Nanobody design against a Neolewinella agarilytica protein

The target is the Por secretion system C-terminal sorting domain-containing protein from Neolewinella agarilytica, possibly a single domain of it.

Target sequence: MVNINFTAEASGEAVLSLTDMMGRTISQRSLQVTEGLQTQTVDLSNTASGAYLLRVNVDGRQMVKRIVRQ

Starting nanobody, numbered sequentially along the chain: QVQLVESGGGVVQTGDSLMLSCTVSGHTSGIGALGWFRQTPRKQREFVAAIFVTDDTPIYGNSVKGRFTVSRDNAKNMVYLRMNSLKPEDTAVYFCAVDLNKEWLDTGAEHWDYWGQGTQVTVSS

A model of the two together, with the target as the first chain:
């Protein structure tokens, strides 16, 4: 489990997706967020070592974090 | 402070390829990502592509995925945008930009720290 923090600039539905470097979606979930700091967890227990992209899409705005497992 | 200078713009025809270059200078050690945006008159700047400086991982906007490639040459302090299969809809001023945030890359232009002057790309039908 990895904790992540991001700031939502508006309330709405957020889509969190984890992809590998080849663009394959590993996991995806939706949640409701409120404006302000959001703290969420991402489960990496079933992923191989390597780099991954975590994408957070809120109302068309996308934030991307590179995550390295191990 | 970081300075950015774009080059390589011009007038081309639908289906052509074009490569834009951006020279990056100044205090470059704090850069998290290098990117490209584009803007048409009366619209907000649209995210095109970016590259993480730590490992050259590319990120693309949906409208250009599969057609454009972002890359860089760290030894020359250059970032490039190769544009293939150009369409009239790609006509815009293209901007090179720097994001100092090493944790998150935000596709919203207001979150990028330094900008170049822009270079015009015009794609004729």
């Amino acid at each position: 489990m990895v904790n992540i923090n991001f700031t939502a600039e508006a309330s709405g539905e957020a889509v969190l997706s984890l992809t590998d470097m080849m663009g394959r979606t590993i996991s995806q979930r939706s949640l409701q967020v409120t404006e302000g700091l959001q703290t969420q967890t991402v489960d990496l227990s079933n992923t191989a070592s390597g780099a991954y992209l975590l994408r957070v899409n809120v109302d068309g705005r996308q934030m991307v974090k590179r995550i390295v497992r191990q | 402070q970081v300075q950015l200078v774009e080059s390589g713009g011009g007038v081309v025809q639908t289906g052509d390829s074009l490569m834009l270059s951006c020279t990056v200078s100044g205090h470059t050690s704090g850069i998290g990502a290098l990117g490209w945006f584009r803007q048409t008159p009366r619209k907000q700047r649209e995210f095109v592509a970016a590259i993480f400086v730590t490992d050259d991982t590319p990120i693309y906007g949906n409208s250009v995925k599969g057609r454009f490639t972002v890359s860089r040459d760290n030894a020359k302090n250059m970032v490039y945008l190769r544009m293939n299969s150009l369409k009239p809809e790609d006509t815009a001023v293209y901007f090179c930009a720097v994001d100092l945030n090493k944790e998150w890359l935000d596709t919203g232009a207001e979150h990028w720290d330094y900008w170049g002057q822009g270079t015009q790309v015009t794609v004729s039908s």

All structures and binding changes here are computed rather than measured, with each variant judged by a score for its predicted interface.

1. Q: The binder's F52, in CDR2, rests against target R66, while its D106, in CDR3, touches target M63 and forms a salt bridge with R61. What follows from F to W at position 52 and D to Y at position 106? A: The variant ranks about the same, so the starting design remains the running best. W52 spreads across target L53, V64, K65 and R66, but Y106 keeps only M63. The broader packing may offset the lost salt bridge.

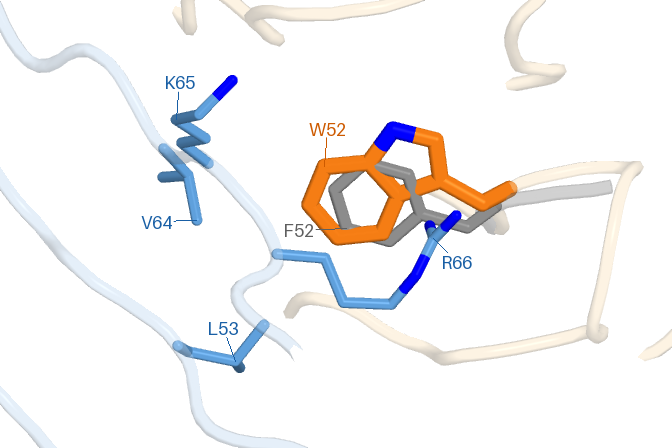
F to W at position 52 beside target L53, V64, K65 and R66, with the old side chain gray, the new one orange and target residues blue. In every panel, a dashed line is a polar contact in that particular model; only those that persist from model to model count as bonds in the text.

2. Q: In CDR2, T54 hydrogen bonds to target R66, and D55 packs and pairs charges with it. How do T to Y at position 54 and D to W at position 55 fare? A: Predicted binding is essentially unchanged, and neither is kept. Y54 finds no stable partner, while W55 lies against R66. An aromatic ring can stack on arginine, perhaps compensating for the lost polar bonds.

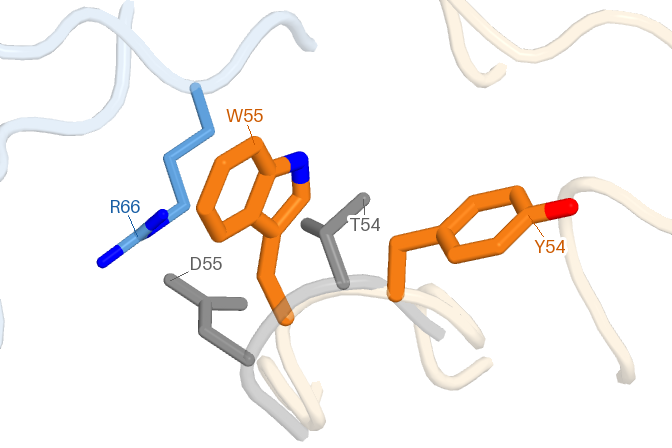
D to W at position 55 and T to Y at position 54, with target R66.

3. Q: In CDR3, L105 makes a backbone hydrogen bond with target V64, and H111 hydrogen bonds to target E9. What about L to F at position 105 and H to Y at position 111? A: This variant is inferior by the score and is dropped. It cannot be placed confidently on the target, so no contacts explain the result. A bulky ring at 105 might disturb the backbone pairing, but the two changes cannot be separated.

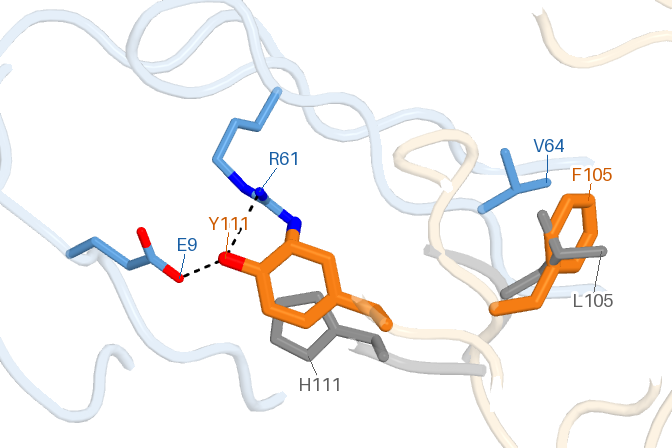
L to F at position 105 and H to Y at position 111, with target E9, R61 and V64.

4. Q: F52 leans on target R66, and CDR3's E103 packs and forms a salt bridge with target K65. What comes of F to L at position 52 and E to Y at position 103? A: The result is a predicted loss, and the starting design stays. L52 makes no lasting contact, Y103 holds K65 only through a backbone hydrogen bond, and binder T54 and T57 lose target R66 and L53, respectively. Giving up both the ring and the charge pair probably loosens the interface.

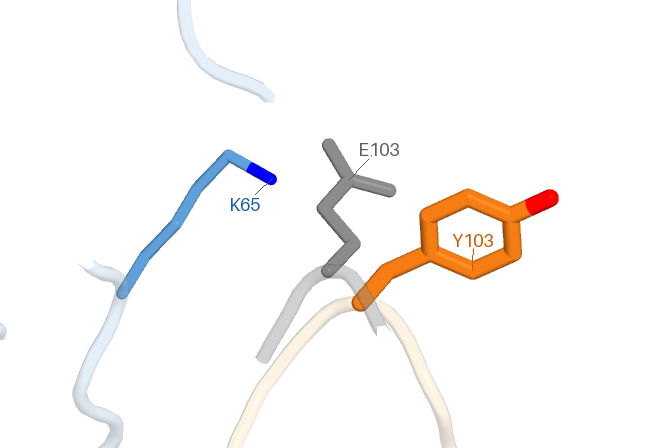
E to Y at position 103, with target K65.

5. Q: CDR3's W104 packs against target I4, F6, V56, M63, V64 and K65 and hydrogen bonds to the N5 backbone. Binder F52, L105 and H111 meet target R66, V64 and E9, respectively. How does the design take F to Y at position 52, W to L at position 104, L to S at position 105 and H to Y at position 111? A: It is expected to be a far weaker binder and is discarded. No reliable pose emerges. Losing the well-connected tryptophan is a plausible cause, though only one of four.

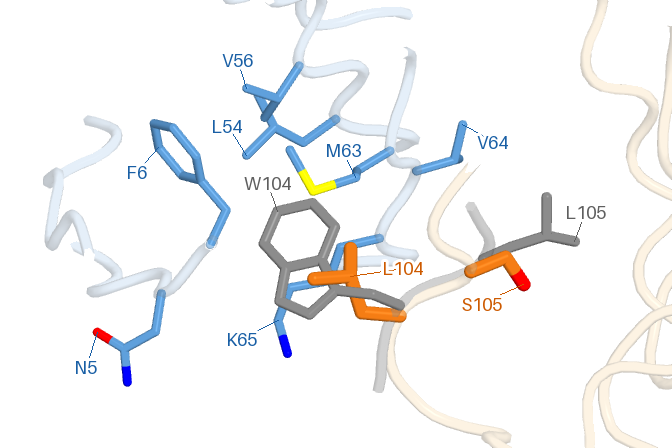
W to L at position 104 and L to S at position 105, with target N5, F6, L54, V56, M63, V64 and K65.

6. Q: F52 and D55 contact target R66, while L105 and CDR3's T107 pair with the backbone of target V64 and Q62. What happens with F to V at position 52, D to G at position 55, L to I at position 105 and T to V at position 107? A: The variant ranks worse and is set aside. Its placement is uncertain, so the cause is too, although the CDR2 changes remove two side chains that held R66.

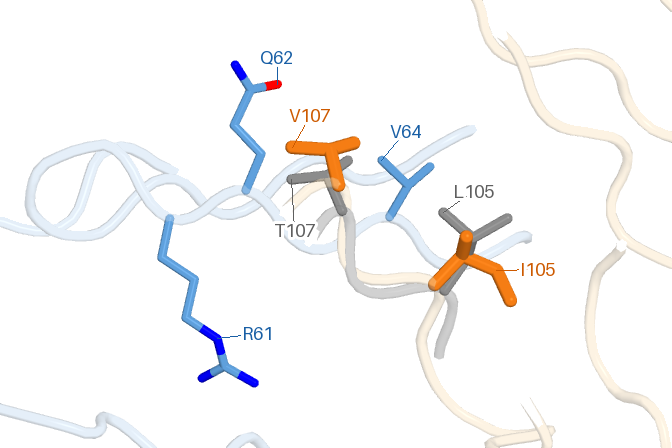
T to V at position 107 and L to I at position 105, with target R61, Q62 and V64.

7. Q: F52 touches target R66, L105 bonds to V64, D106 meets R61 and M63, and T107 packs and hydrogen bonds with Q62. What is the effect of F to W at position 52, L to V at position 105, D to Y at position 106 and T to L at position 107? A: This is a predicted gain, and all four enter the running best. W52 and Y106 make the same contacts as in variant 1, while V105 and L107 preserve the backbone pairing. Since variant 1 was neutral, the changes at 105 and 107 appear to tip the balance. The contacts do not show why, though valine generally suits a strand-like backbone.

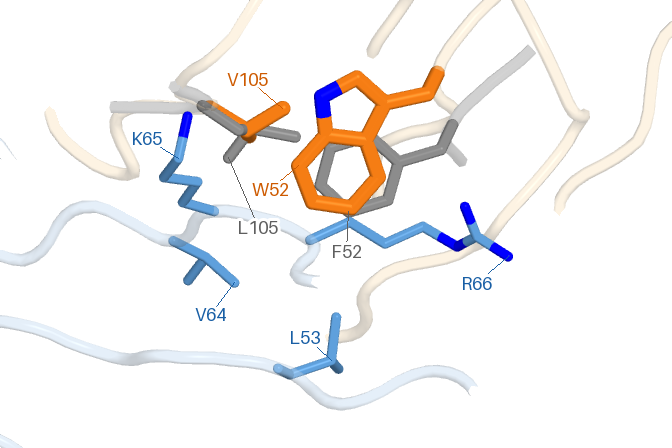
F to W at position 52 and L to V at position 105, with target L53, V64, K65 and R66.

8. Q: CDR2's T57 now touches target R66, and L107 packs and pairs backbones with target Q62. Where do T to Y at position 57 and L to H at position 107 lead? A: Predicted binding is weaker, so variant 7 remains the running best. Y57 trades R66 for target M21 and L53, while H107 keeps both Q62 contacts. Leaving R66 may cost something, but the contacts offer no clear explanation.

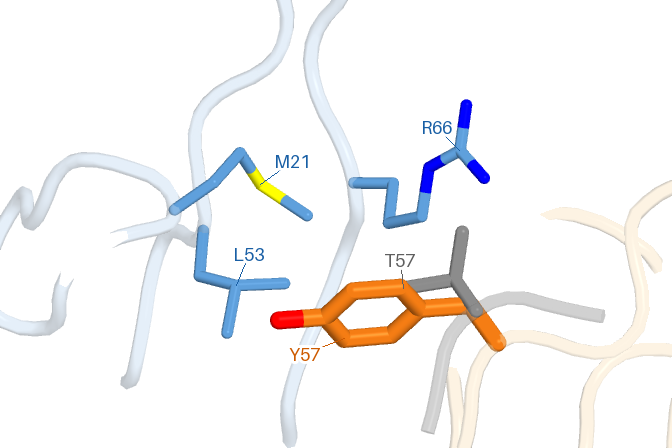
T to Y at position 57, with target M21, L53 and R66.

9. Q: T57 touches target R66, E103 pairs with K65, V105 bonds to V64, and CDR3's G108 grazes Q62. What about T to K at position 57, E to S at position 103, V to P at position 105 and G to A at position 108? A: A large predicted loss rules this variant out, and its pose is unresolved. Proline lacks a backbone NH and could break the pairing with V64. Adding a positive charge and removing a negative one probably also suits target R66 and K65 poorly.

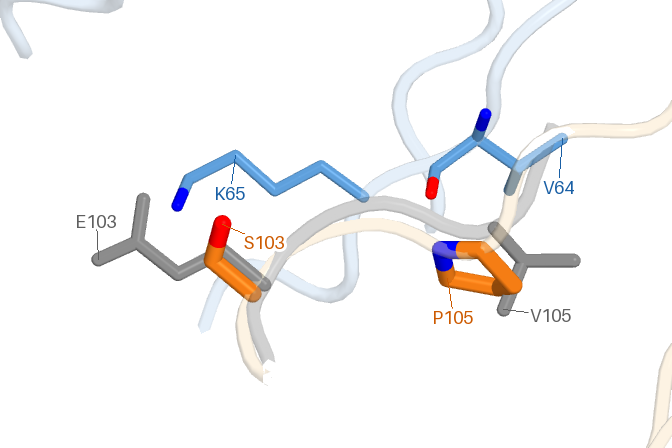
E to S at position 103 and V to P at position 105, laid onto the earlier design's pose, with target V64 and K65.

10. Q: CDR2's I59 packs against target V64, and W104 covers the patch around target F6. How do I to T at position 59 and W to F at position 104 compare? A: The pair is inferior by the score and is not kept. T59 hydrogen bonds to target R55 instead. F104 loses target I4, V56 and the N5 bond, and E103's salt bridge disappears. Phenylalanine, smaller and without a ring NH, probably fills the site less well.

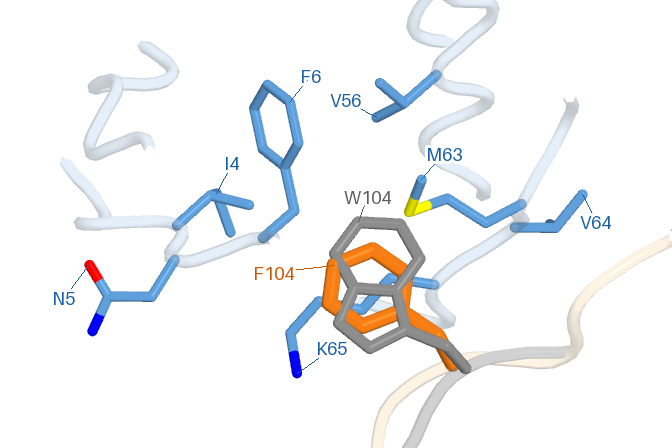
W to F at position 104, with target I4, N5, F6, V56, M63, V64 and K65.

11. Q: T54 and P58 in CDR2 and D99 in CDR3 have no persistent target contact here, while H111 hydrogen bonds to target E9. What follows from T to V at position 54, P to A at position 58, D to L at position 99 and H to Y at position 111? A: The variant ranks better and becomes the running best. Y111 both bonds to and packs against E9, and binder E110 no longer sits near that like charge. V54 only brushes target R66, and I59 gains target L53. A better fit at E9 may help, though A58 and L99, which make no steady contact, could act through loop shape.

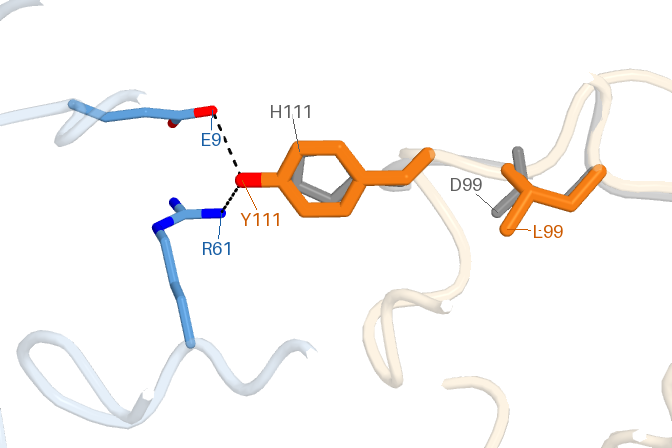
H to Y at position 111 and D to L at position 99, with target E9 and R61.

12. Q: V54 brushes target R66, and T57 packs against target M21 and R66. What do V to Y at position 54 and T to A at position 57 do? A: The design is expected to be a weaker binder, leaving variant 11 in place. Y54 still hardly reaches R66, and A57 loses M21. The shorter side chain may give up packing that the added ring does not replace.

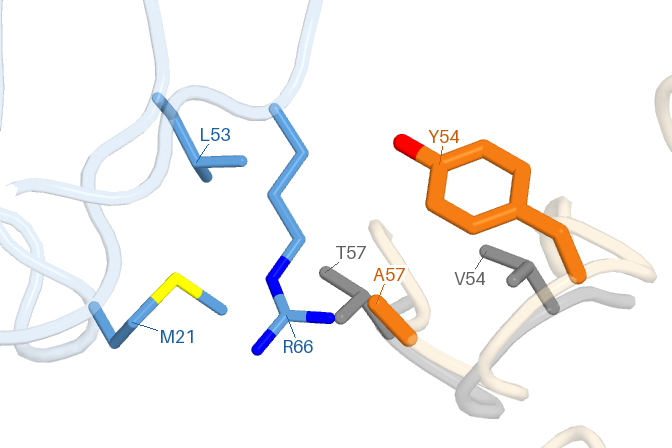
T to A at position 57 and V to Y at position 54, with target M21, L53 and R66.

13. Q: D55 and T57 contact target R66, W104 covers the patch around target F6, and Y106 rests on target M63. What comes of D to Y at position 55, T to F at position 57, W to G at position 104 and Y to S at position 106? A: This variant ranks far worse and is dropped, with no dependable pose. Removing two CDR3 rings probably strips away much of the hydrophobic contact, although the CDR2 changes may contribute.

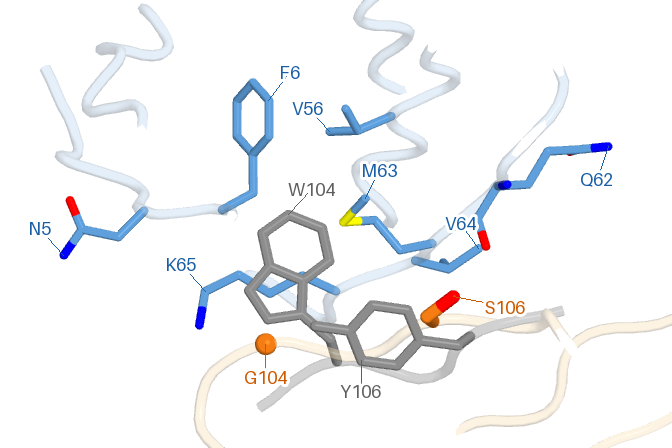
W to G at position 104 and Y to S at position 106, laid onto the earlier design's pose, with target N5, F6, V56, Q62, M63, V64 and K65.

14. Q: V54 lightly touches target R66, and Y111 packs and hydrogen bonds with target E9. How do V to E at position 54 and Y to K at position 111 fare? A: The variant is superior by the score and takes over as the running best. E54 forms a salt bridge with R66, and K111 forms one with E9 while still packing against it. Matching opposite charges is the likely benefit, though neither change is tested alone.

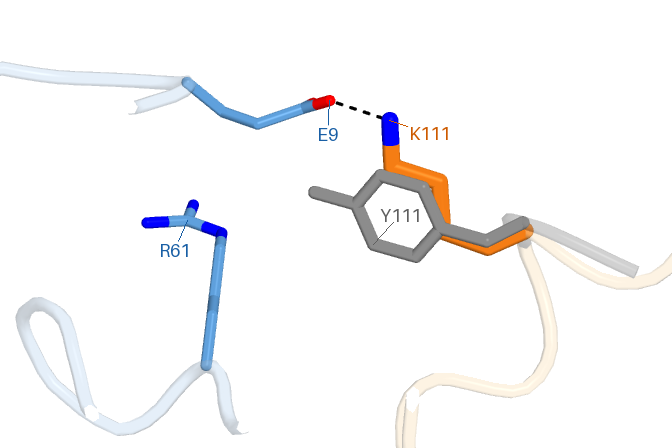
Y to K at position 111, with target E9 and R61.

15. Q: E54 and D55 both pair with target R66, I59 touches target L53 and V64, and W104 fills its patch. What about E to D at position 54, D to L at position 55, I to M at position 59 and W to Y at position 104? A: Predicted binding is weaker, so variant 14 stays. D54 keeps its salt bridge, but L55 merely packs on R66, and M59 loses L53. Y104 retains the bond to target N5 yet misses I4 and V56. Thinner packing and one less charge pair may both matter.

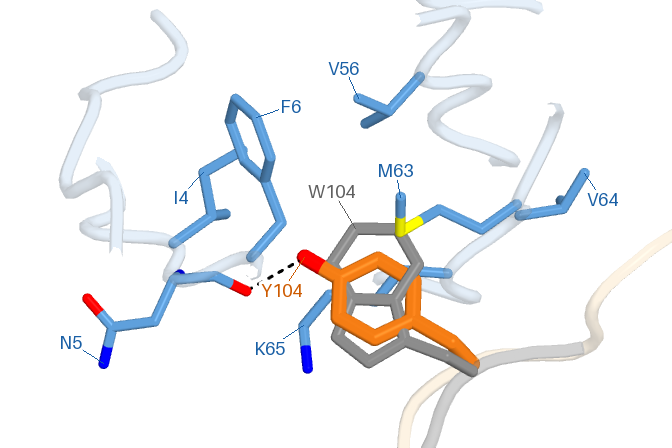
W to Y at position 104, with target I4, N5, F6, V56, M63, V64 and K65.

16. Q: W52 spans target L53, V64, K65 and R66, and K111 pairs with target E9. What is the effect of W to D at position 52 and K to H at position 111? A: The predicted loss is large, and both are rejected. The pose shifts, D52 has no stable partner, H111 only skims target E9 and R61, and E54's salt bridge is gone. Earlier designs held their pose with histidine at 111, so losing the ring at 52 is the likelier cause.

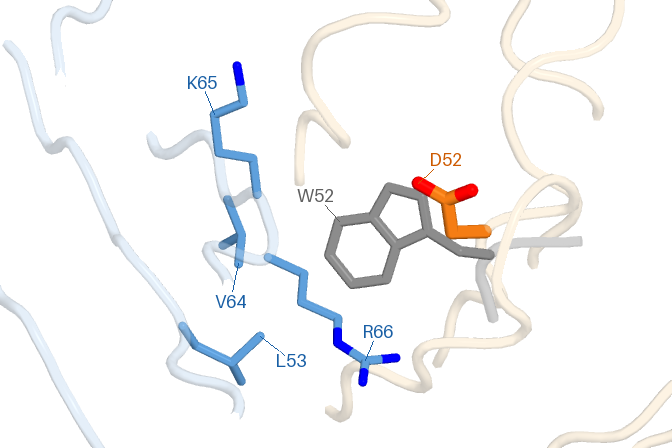
W to D at position 52, with target L53, V64, K65 and R66.

17. Q: E54 pairs with target R66, and L107 lies against target Q62, bonded backbone to backbone. What happens with E to Y at position 54 and L to G at position 107? A: The variant is far inferior by the score and is not kept. No trustworthy pose is found. Tyrosine gives up the salt bridge but did not unseat variants 2 or 12, so flexible glycine may be undoing the backbone pairing.

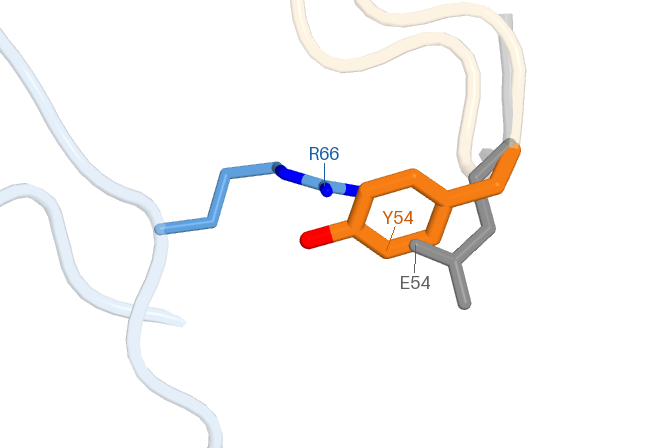
E to Y at position 54, laid onto the earlier design's pose, with target R66.

The overall best is variant 14, which carries forward changes from variants 7 and 11. It ranks far better than the start and has a confidently predicted interface.

Final sequence: QVQLVESGGGVVQTGDSLMLSCTVSGHTSGIGALGWFRQTPRKQREFVAAIWVEDDTAIYGNSVKGRFTVSRDNAKNMVYLRMNSLKPEDTAVYFCAVLLNKEWVYLGAEKWDYWGQGTQVTVSS

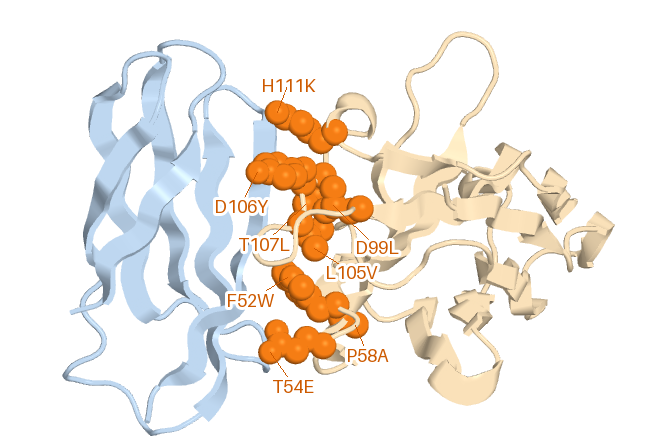
The whole final complex, with the target pale blue, the binder pale orange and side chains that differ from the start as orange spheres.

The predictions favor a binder that follows the target strand from Q62 to R66. Tryptophan at binder position 104 covers the hydrophobic patch of target I4, F6, V56 and M63 and bonds to the N5 backbone. Beside it, aliphatic V105 and L107 pair with the backbone of target V64 and Q62, and Y106 rests on M63. CDR2 supplies a large ring at 52, backed by I59, over target L53 and V64, with T57 against M21 and R66.

Around this core, the predictions favor opposite charges: acidic residues at binder positions 54 and 55 for target R66, glutamate at 103 for K65, and lysine at 111 for E9. They disfavor replacing W104, a non-aromatic residue at 52, proline at 105 and glycine at 107, although each of these was tried only alongside other changes.